Q: How can an antibody match a surface where aromatic and aliphatic side chains sit among charged and polar ones? The target is a group II intron maturase-specific domain-containing protein from Flavobacteriaceae, possibly just one domain of it.

Target sequence: MFLGFDCEISQKSQTRIVQKWKDLKFHKQSNIVIQDIATKLRLQIIGISRYYGYFNVASLRKLFRYLQNRLAKWVRNKYKSMGRSYTKAHRWLAEIKISYPTLFYHWQLFKSV

Starting antibody Fv: VH: EVKLVESGGGLVKPGGSLKLSCAASGFTFSEYYMSWVRQTPEKRLEWVATINPSGSDTYSLDSVKGRFTFFRDNARNTLYLQMSSLRSEDTAMYFCSRVSLLRGLDYWGQGTLVTVSS VL: DVLMTQTPLSLPVGLGDQASISCRSSQSLLLSDGESYLEWYLQKPGQSPKLLIYKASNRASGVPDRFSGSGSGTDFTLKISRVEAEDLGVYYCFQSLHNPRTFGGGTKLEIK

Predicted starting complex, target first:
């Protein structure tokens, strides 16, 4: 077993994953609910977590923080009460996480995402 | 048509075990959170547990942790509740329900009765 | 645990009258989206509970417009503008934001 190797997610892989999430364009889909996003992303998140989490947790955490920012963009655009505030959108996501801690698979991997 | 049908209830002595089932149809079962809710003889409703779509995580009452195991078989569209170390206060009608996230328990079965008595 | 307190416990009413049921939560159910996540359920005699209202004021599919929910934060009300015989049963409020999820104790709507 090659325990202790610090294999970061390559920049090429990170760029590909990030671009895949960008291409879904959730921020333009204010008519869907957060569970629709969670359903669409579930297998991707599990696959990324299982494949890369063996090697480097810090790189994985950074990638999922980017995903969380994409989710906040969708929240900000969907709910008028947010006033286009990312701070309020992230607060809403934190509130939902308290109610449904596993709605997104990655929410249980780290204390803060 | 969404349909939920519970089964497996019965009479059991304290300390005994039962396995409840909830057969689901009319929707994509694997995409929904599901809940168990029980109604006591005094007609109080008590939420027991909620299980996520994959079955990987449950949220439950502290009083049933370690005694009740919640799981689902998405290939068979069936929700399960394995009960052990049953107590008289577990006597209730047990309902399964579908969770419409942030919109409530939108469909309920007819329930299955569990009676824990000497 | 979030305590959900309903009043009254029993509400005798004449057919055609207005009915009003109160639910108070020990913690706020208001989220940053401006919505309060309080639900109302009706259990008719011999039946399973059915969802009536979600997010404090939104009627579930198929629920007549004589049912209305209101309130925010910790104080909520369910009103029935003209009670019909099919409305009789026990009404429960419910919160699903805080663990454990909790129901109110119920209000039995019955004929005078």
């Amino acid at each position: 077993m090659f325990l202790g190797f610090d294999c970061e997610i390559s920049q090429k892989s990170q760029t590909r994953i990030v671009q895949k999430w960008k291409d879904l364009k959730f921020h333009k889909q204010s008519n869907i609910v957060i569970q629709d996003i969670a359903t669409k992303l579930r297998l991707q998140i599990i696959g990324i977590s299982r494949y890369y989490g063996y090697f480097n947790v810090a790189s994985l955490r950074k990638l999922f923080r980017y995903l969380q920012n994409r989710l906040a963009k969708w929240v900000r655009n969907k709910y008028k009460s947010m006033g286009r505030s990312y701070t309020k959108a992230h607060r809403w996501l934190a509130e939902i996480k308290i109610s449904y801690p596993t709605l997104f698979y990655h929410w249980q991997l780290f204390k803060s995402v | 048509e969404v349909k939920l049908v519970e089964s497996g209830g019965g009479l059991v002595k304290p300390g005994g075990s039962l396995k409840l089932s909830c057969a689901a149809s009319g929707f994509t079962f694997s995409e929904y959170y599901m809940s168990w809710v029980r109604q006591t003889p005094e007609k109080r409703l008590e939420w027991v547990a909620t299980i996520n779509p994959s079955g990987s995580d449950t949220y439950s009452l502290d009083s049933v942790k370690g005694r009740f195991t919640f799981f689902r078989d998405n290939a068979r569209n069936t929700l399960y509740l394995q009960m052990s170390s049953l107590r008289s206060e577990d006597t209730a009608m047990y309902f399964c329900s579908r969770v419409s996230l942030l919109r409530g328990l939108d469909y309920w079965g007819q329930g299955t009765l569990v009676t824990v008595s000497s | 645990d979030v305590l959900m307190t309903q009043t009254p416990l029993s509400l005798p009413v004449g057919l055609g009258d207005q009915a009003s049921i109160s639910c108070r939560s020990s913690q706020s159910l208001l989220l940053s989206d401006g919505e309060s996540y309080l639900e109302w359920y009706l259990q008719k005699p011999g039946q399973s509970p059915k969802l009536l209202i979600y997010k404090a004021s939104n009627r579930a599919s198929g629920v007549p417009d004589r049912f209305s929910g209101s309130g925010s934060g910790t104080d909520f009300t369910l009103k029935i503008s003209r009670v019909e015989a099919e409305d009789l049963g026990v009404y429960y409020c419910f919160q699903s934001l805080h663990n454990p999820r909790t129901f109110g104790g119920g209000t039995k709507l019955e004929i005078k």

A: It has to cover the nonpolar patches while leaving buried polar groups with partners. All structures and binding outcomes here are computed, with no measured affinity behind them. Numbering runs sequentially along each chain. HC and LC mark the antibody's heavy and light chains, and unprefixed residues are the target's. Each candidate is compared with the baseline, the best design so far.

Q: What does LC Asp33→Asn do in CDR-L1?

A: It is predicted to strengthen binding and becomes the baseline. Like aspartate, asparagine rests against Tyr79 and Trp92 and hydrogen-bonds through its backbone to Ser81. A hydrogen bond to Trp92 disappears, while LC Leu31 gains contact with that ring. A neutral group of similar shape may be easier to bury beside aromatics.

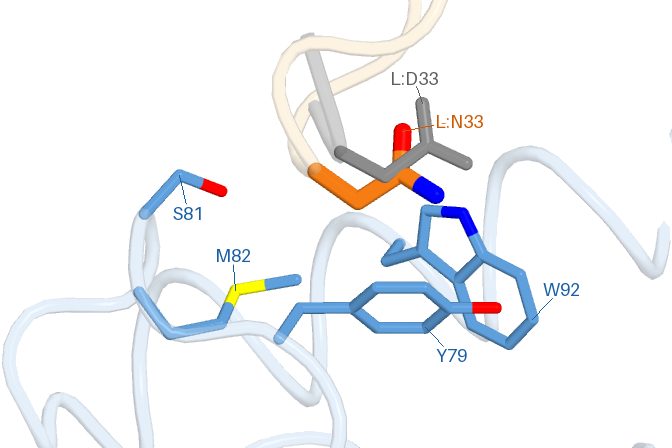
LC Asp33→Asn near Tyr79, Ser81, Met82 and Trp92, with the old side chain gray, the new one orange and target residues blue. These views use one predicted model apiece and draw its polar contacts as dashes; a bond that most other predictions lack is treated as absent in the text.

Q: And HC Leu101→Tyr, in CDR-H3?

A: Predicted affinity is lower. Leucine lies against Gln35, Tyr100 and Leu103, with a backbone hydrogen bond to Gln35. Tyrosine instead meets Val33, Ile34 and Gln35, giving up that bond and the Tyr100 and Leu103 contacts. HC Leu102 also loses Trp92. The ring probably cannot fit where leucine sits.

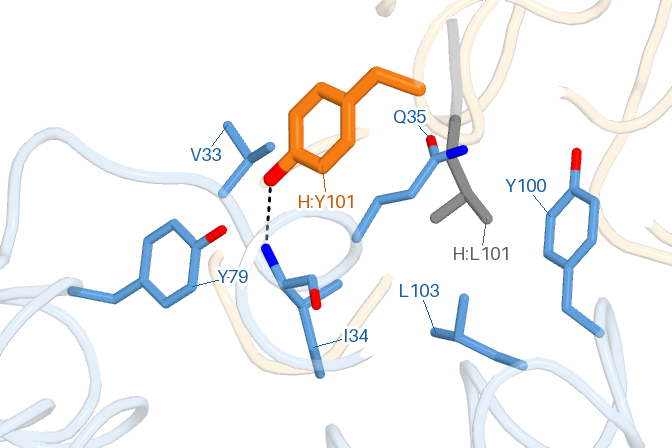
HC Leu101→Tyr with Val33, Ile34, Gln35, Tyr79, Tyr100 and Leu103.

Q: How does LC Asn33→Leu fare?

A: It ranks far lower, and no reliable binding arrangement emerges. Asparagine's neighbours include Tyr79 and Trp92, but aromatic surroundings do not guarantee a home for leucine. The position may need a small, flat, polar end group.

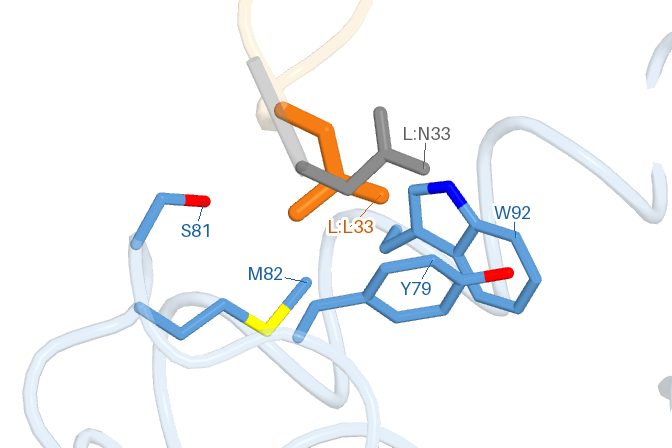
LC Asn33→Leu beside Tyr79, Ser81, Met82 and Trp92.

Q: What about LC Ser96→Ile in CDR-L3?

A: It is predicted to diminish binding. Both side chains only graze Ser99 and Tyr100. Elsewhere, LC Ser32 trades packing against Trp92 for a hydrogen bond to its backbone, and HC Tyr33 loses its packing with Leu103. The added bulk may nudge neighbouring loops.

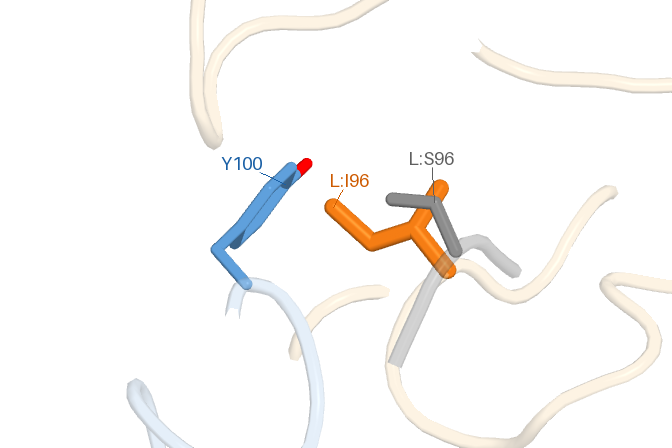
LC Ser96→Ile next to Tyr100.

Q: What follows from HC Leu102→Gly?

A: It is predicted to be severely damaging, leaving the complex without a dependable model. Leucine covers Trp92 and Ile96, a nonpolar patch on a helix. Glycine removes that cover and may also make CDR-H3 too flexible.

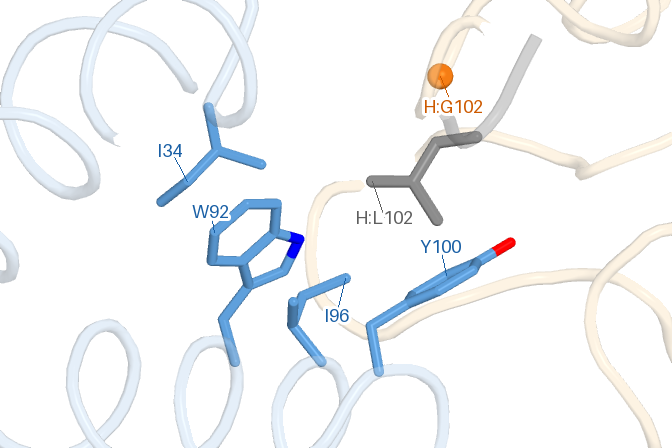
HC Leu102→Gly with Ile34, Trp92, Ile96 and Tyr100.

Q: And HC Ser100→Asp, in the same loop?

A: This candidate ranks lower. Serine brushes Gln35, while aspartate makes no lasting contact, although HC Tyr59 picks up Tyr100. The contacts explain little, but an unpartnered charge near the interface could be costly.

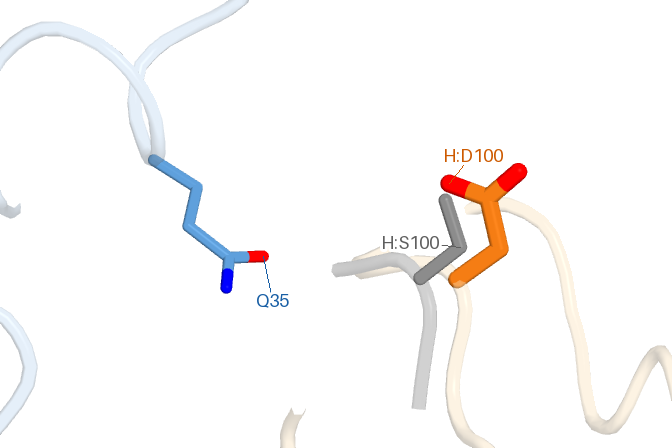
HC Ser100→Asp near Gln35.

Q: What happens with HC Tyr33→Ser in CDR-H1?

A: It is predicted to weaken binding. Tyrosine lies against Tyr100 and Leu103 and hydrogen-bonds to the Leu103 backbone, whereas serine holds on to neither. HC Glu31 also loses its hold on Gln35 and Thr39, and LC Ser32 its packing with Trp92. HC Leu102 gains Tyr100, apparently too little to replace the ring.

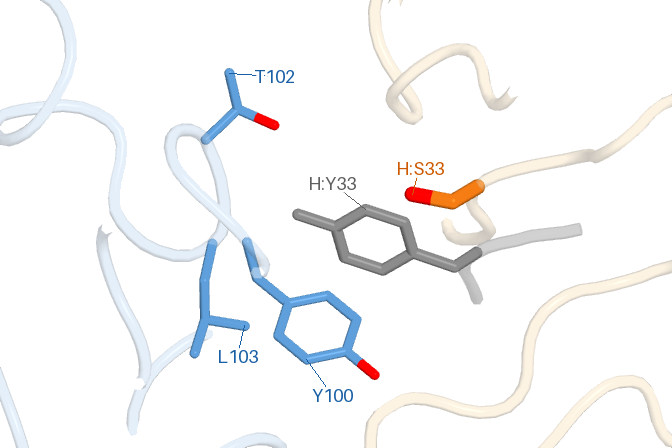
HC Tyr33→Ser with Tyr100, Thr102 and Leu103.

Q: How about LC Ser32→Arg?

A: Predicted affinity is much lower, and the antibody's placement becomes uncertain. Serine nestles against Arg91 and Trp92, bonding to Glu95 through both backbone and side chain. Arginine could in principle pair with Glu95, but it is probably too long here and brings positive charge near Lys88 and Arg91.

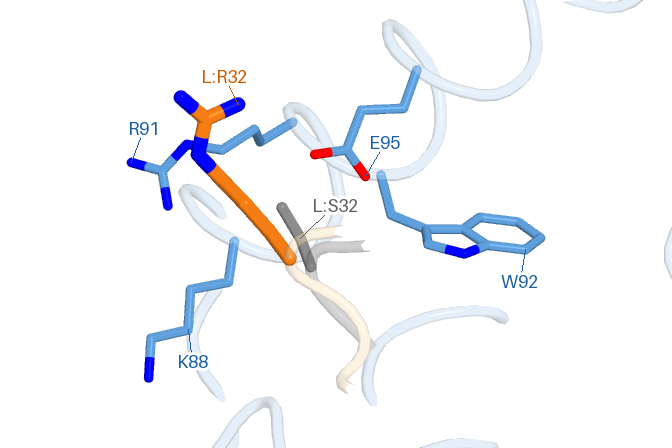
LC Ser32→Arg laid onto the baseline's pose, with Lys88, Arg91, Trp92 and Glu95.

Q: What does LC Ser96→Lys give?

A: It ranks much lower, with no trustworthy bound structure. Serine's faint contact with Ser99 and Tyr100 does not explain so large an effect. Taken with isoleucine, it suggests limited room, with charge perhaps an extra burden.

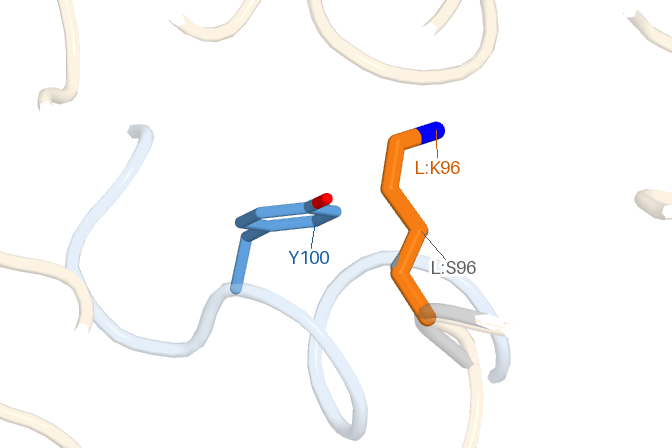
LC Ser96→Lys next to Tyr100.

Q: And LC Asn33→Gln?

A: It is predicted to diminish binding sharply. No convincing complex remains to show whether the Tyr79, Ser81 and Trp92 contacts survive. Glutamine keeps the amide but adds a methylene, so polarity alone is not enough. Alongside aspartate and leucine, this points to a need for asparagine's length and shape.

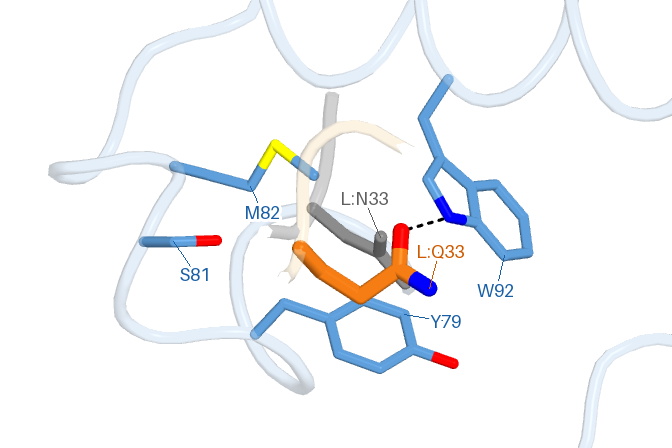
LC Asn33→Gln beside Tyr79, Ser81, Met82 and Trp92.

Q: What comes of LC Tyr37→Ala in CDR-L1?

A: It is predicted to be tolerated, ranking about level, so the baseline keeps tyrosine. The ring only skims Trp92, and alanine has no steady contact. Hydrogen bonding to Thr102 passes from HC Asn52 to HC Tyr59, LC Ser96 gains a backbone bond to Ser99, and LC Leu31 loses Trp92. These shifts seem to balance out.

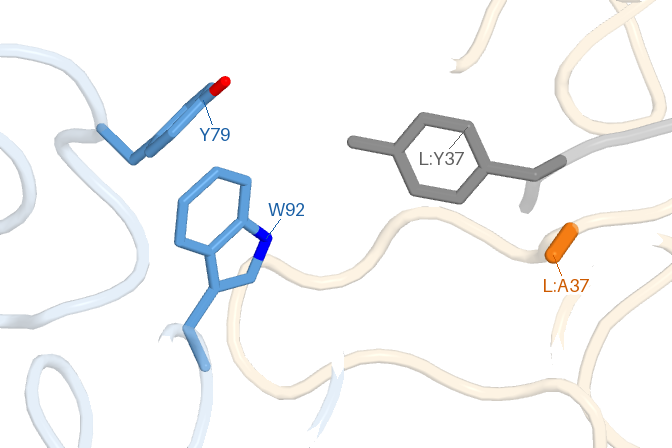
LC Tyr37→Ala with Tyr79 and Trp92.

Q: What about HC Tyr59→Leu in CDR-H2?

A: It is predicted to be advantageous and joins LC Asn33 in the baseline. Both side chains rest on Pro101, and HC Tyr33 loses its packing with Leu103, so the contacts do not account for the gain. A compact aliphatic group may simply fit the proline better.

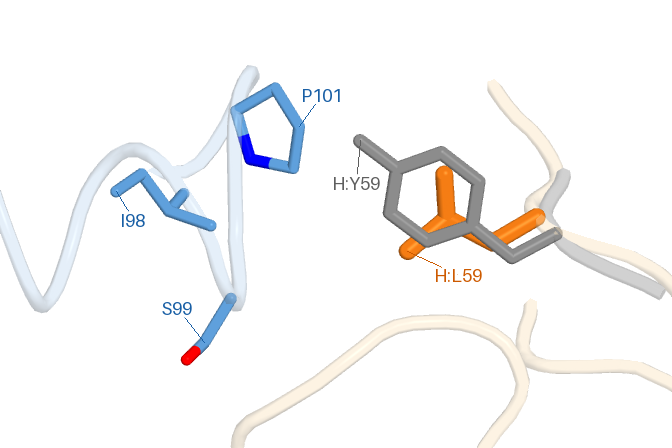
HC Tyr59→Leu with Ile98, Ser99 and Pro101.

Q: How does LC Leu97→Phe compare in CDR-L3?

A: Predicted affinity is essentially unchanged, and leucine stays. The backbone hydrogen bond to Ser99 persists, the ring adds contact with Glu95 and Ile98, and LC Asn99 bonds to the Ile98 backbone. The extra contact brings no evident benefit, so the backbone may matter most here.

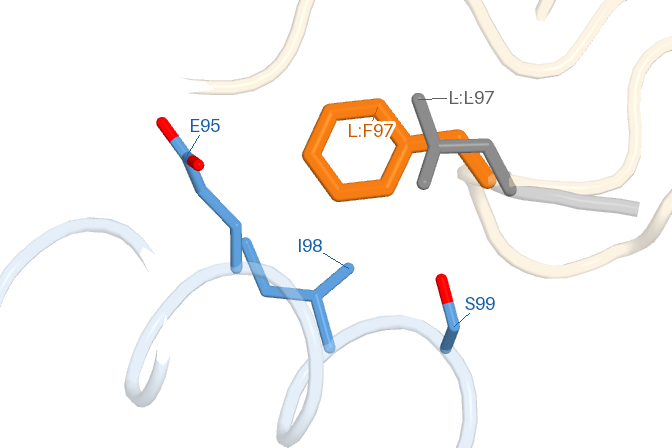
LC Leu97→Phe with Glu95, Ile98 and Ser99.

Q: And HC Ser54→Trp, in CDR-H2?

A: It is predicted to boost binding and is carried into the baseline. Serine by now scarcely reaches Arg42, whereas tryptophan lies against it. A broad indole suits arginine, plausibly through a cation–π interaction and cover for its aliphatic stem.

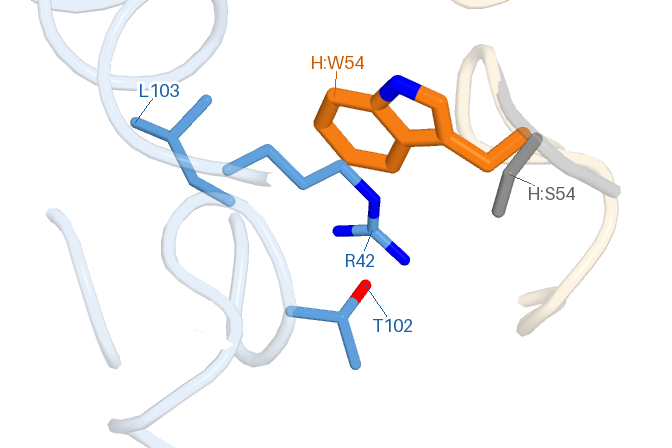
HC Ser54→Trp with Arg42, Thr102 and Leu103.

Q: What does neighbouring HC Pro53→Asn do?

A: It ranks lower, so proline is retained. Either residue makes only glancing contact with Gln35, but HC Tyr33 loses its packing there while HC Leu102 gains Tyr100. Proline's rigidity may help hold CDR-H2 and its neighbours in place.

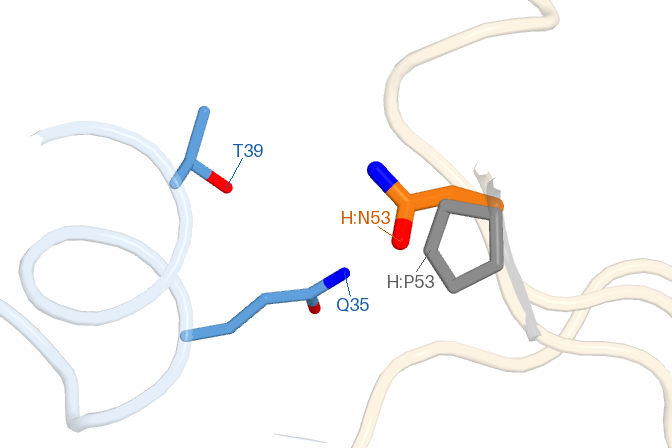
HC Pro53→Asn near Gln35 and Thr39.

Q: Which design comes out best overall?

A: The one with LC Asp33→Asn + HC Tyr59→Leu + HC Ser54→Trp. It ranks far higher than the start, and its interface is predicted with confidence.

Final sequence: VH: EVKLVESGGGLVKPGGSLKLSCAASGFTFSEYYMSWVRQTPEKRLEWVATINPWGSDTLSLDSVKGRFTFFRDNARNTLYLQMSSLRSEDTAMYFCSRVSLLRGLDYWGQGTLVTVSS VL: DVLMTQTPLSLPVGLGDQASISCRSSQSLLLSNGESYLEWYLQKPGQSPKLLIYKASNRASGVPDRFSGSGSGTDFTLKISRVEAEDLGVYYCFQSLHNPRTFGGGTKLEIK

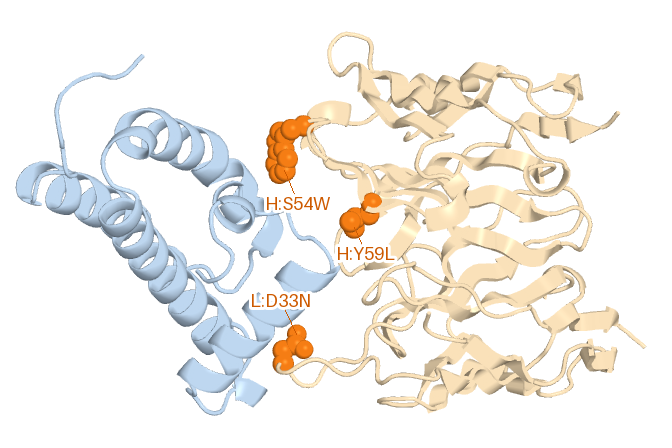
The whole final complex, with the target pale blue, the antibody pale orange and side chains differing from the start as orange spheres.

Q: What does this target want from a binder?

A: The predictions favor leucines at the tip of CDR-H3, with HC Leu101 against Gln35, Tyr100 and Leu103, and HC Leu102 over Trp92 and Ile96. They favor the ring of HC Tyr33 beside Gln35 and Tyr100, a compact nonpolar HC Leu59 on Pro101, and a broad aromatic HC Trp54 on Arg42.

In CDR-L1 they favor short, neutral, polar side chains: LC Ser32 bonding to Glu95, and LC Asn33 against Tyr79 and Trp92. Modelled hydrogen bonds also tie HC Glu31 to Gln35, HC Asn52 to Thr102, and LC Leu97 and LC Arg101 to Ser99. The side chains at LC 37 and LC 97 appear more forgiving.

They disfavor extra bulk at LC 32, LC 33, LC 96 and HC 101, negative charge at LC 33 and HC 100, and stripping the side chains from HC 33 or HC 102. Residues with little target contact, such as HC Pro53 and LC Ser96, can still matter to predicted binding, probably because they help shape the loops.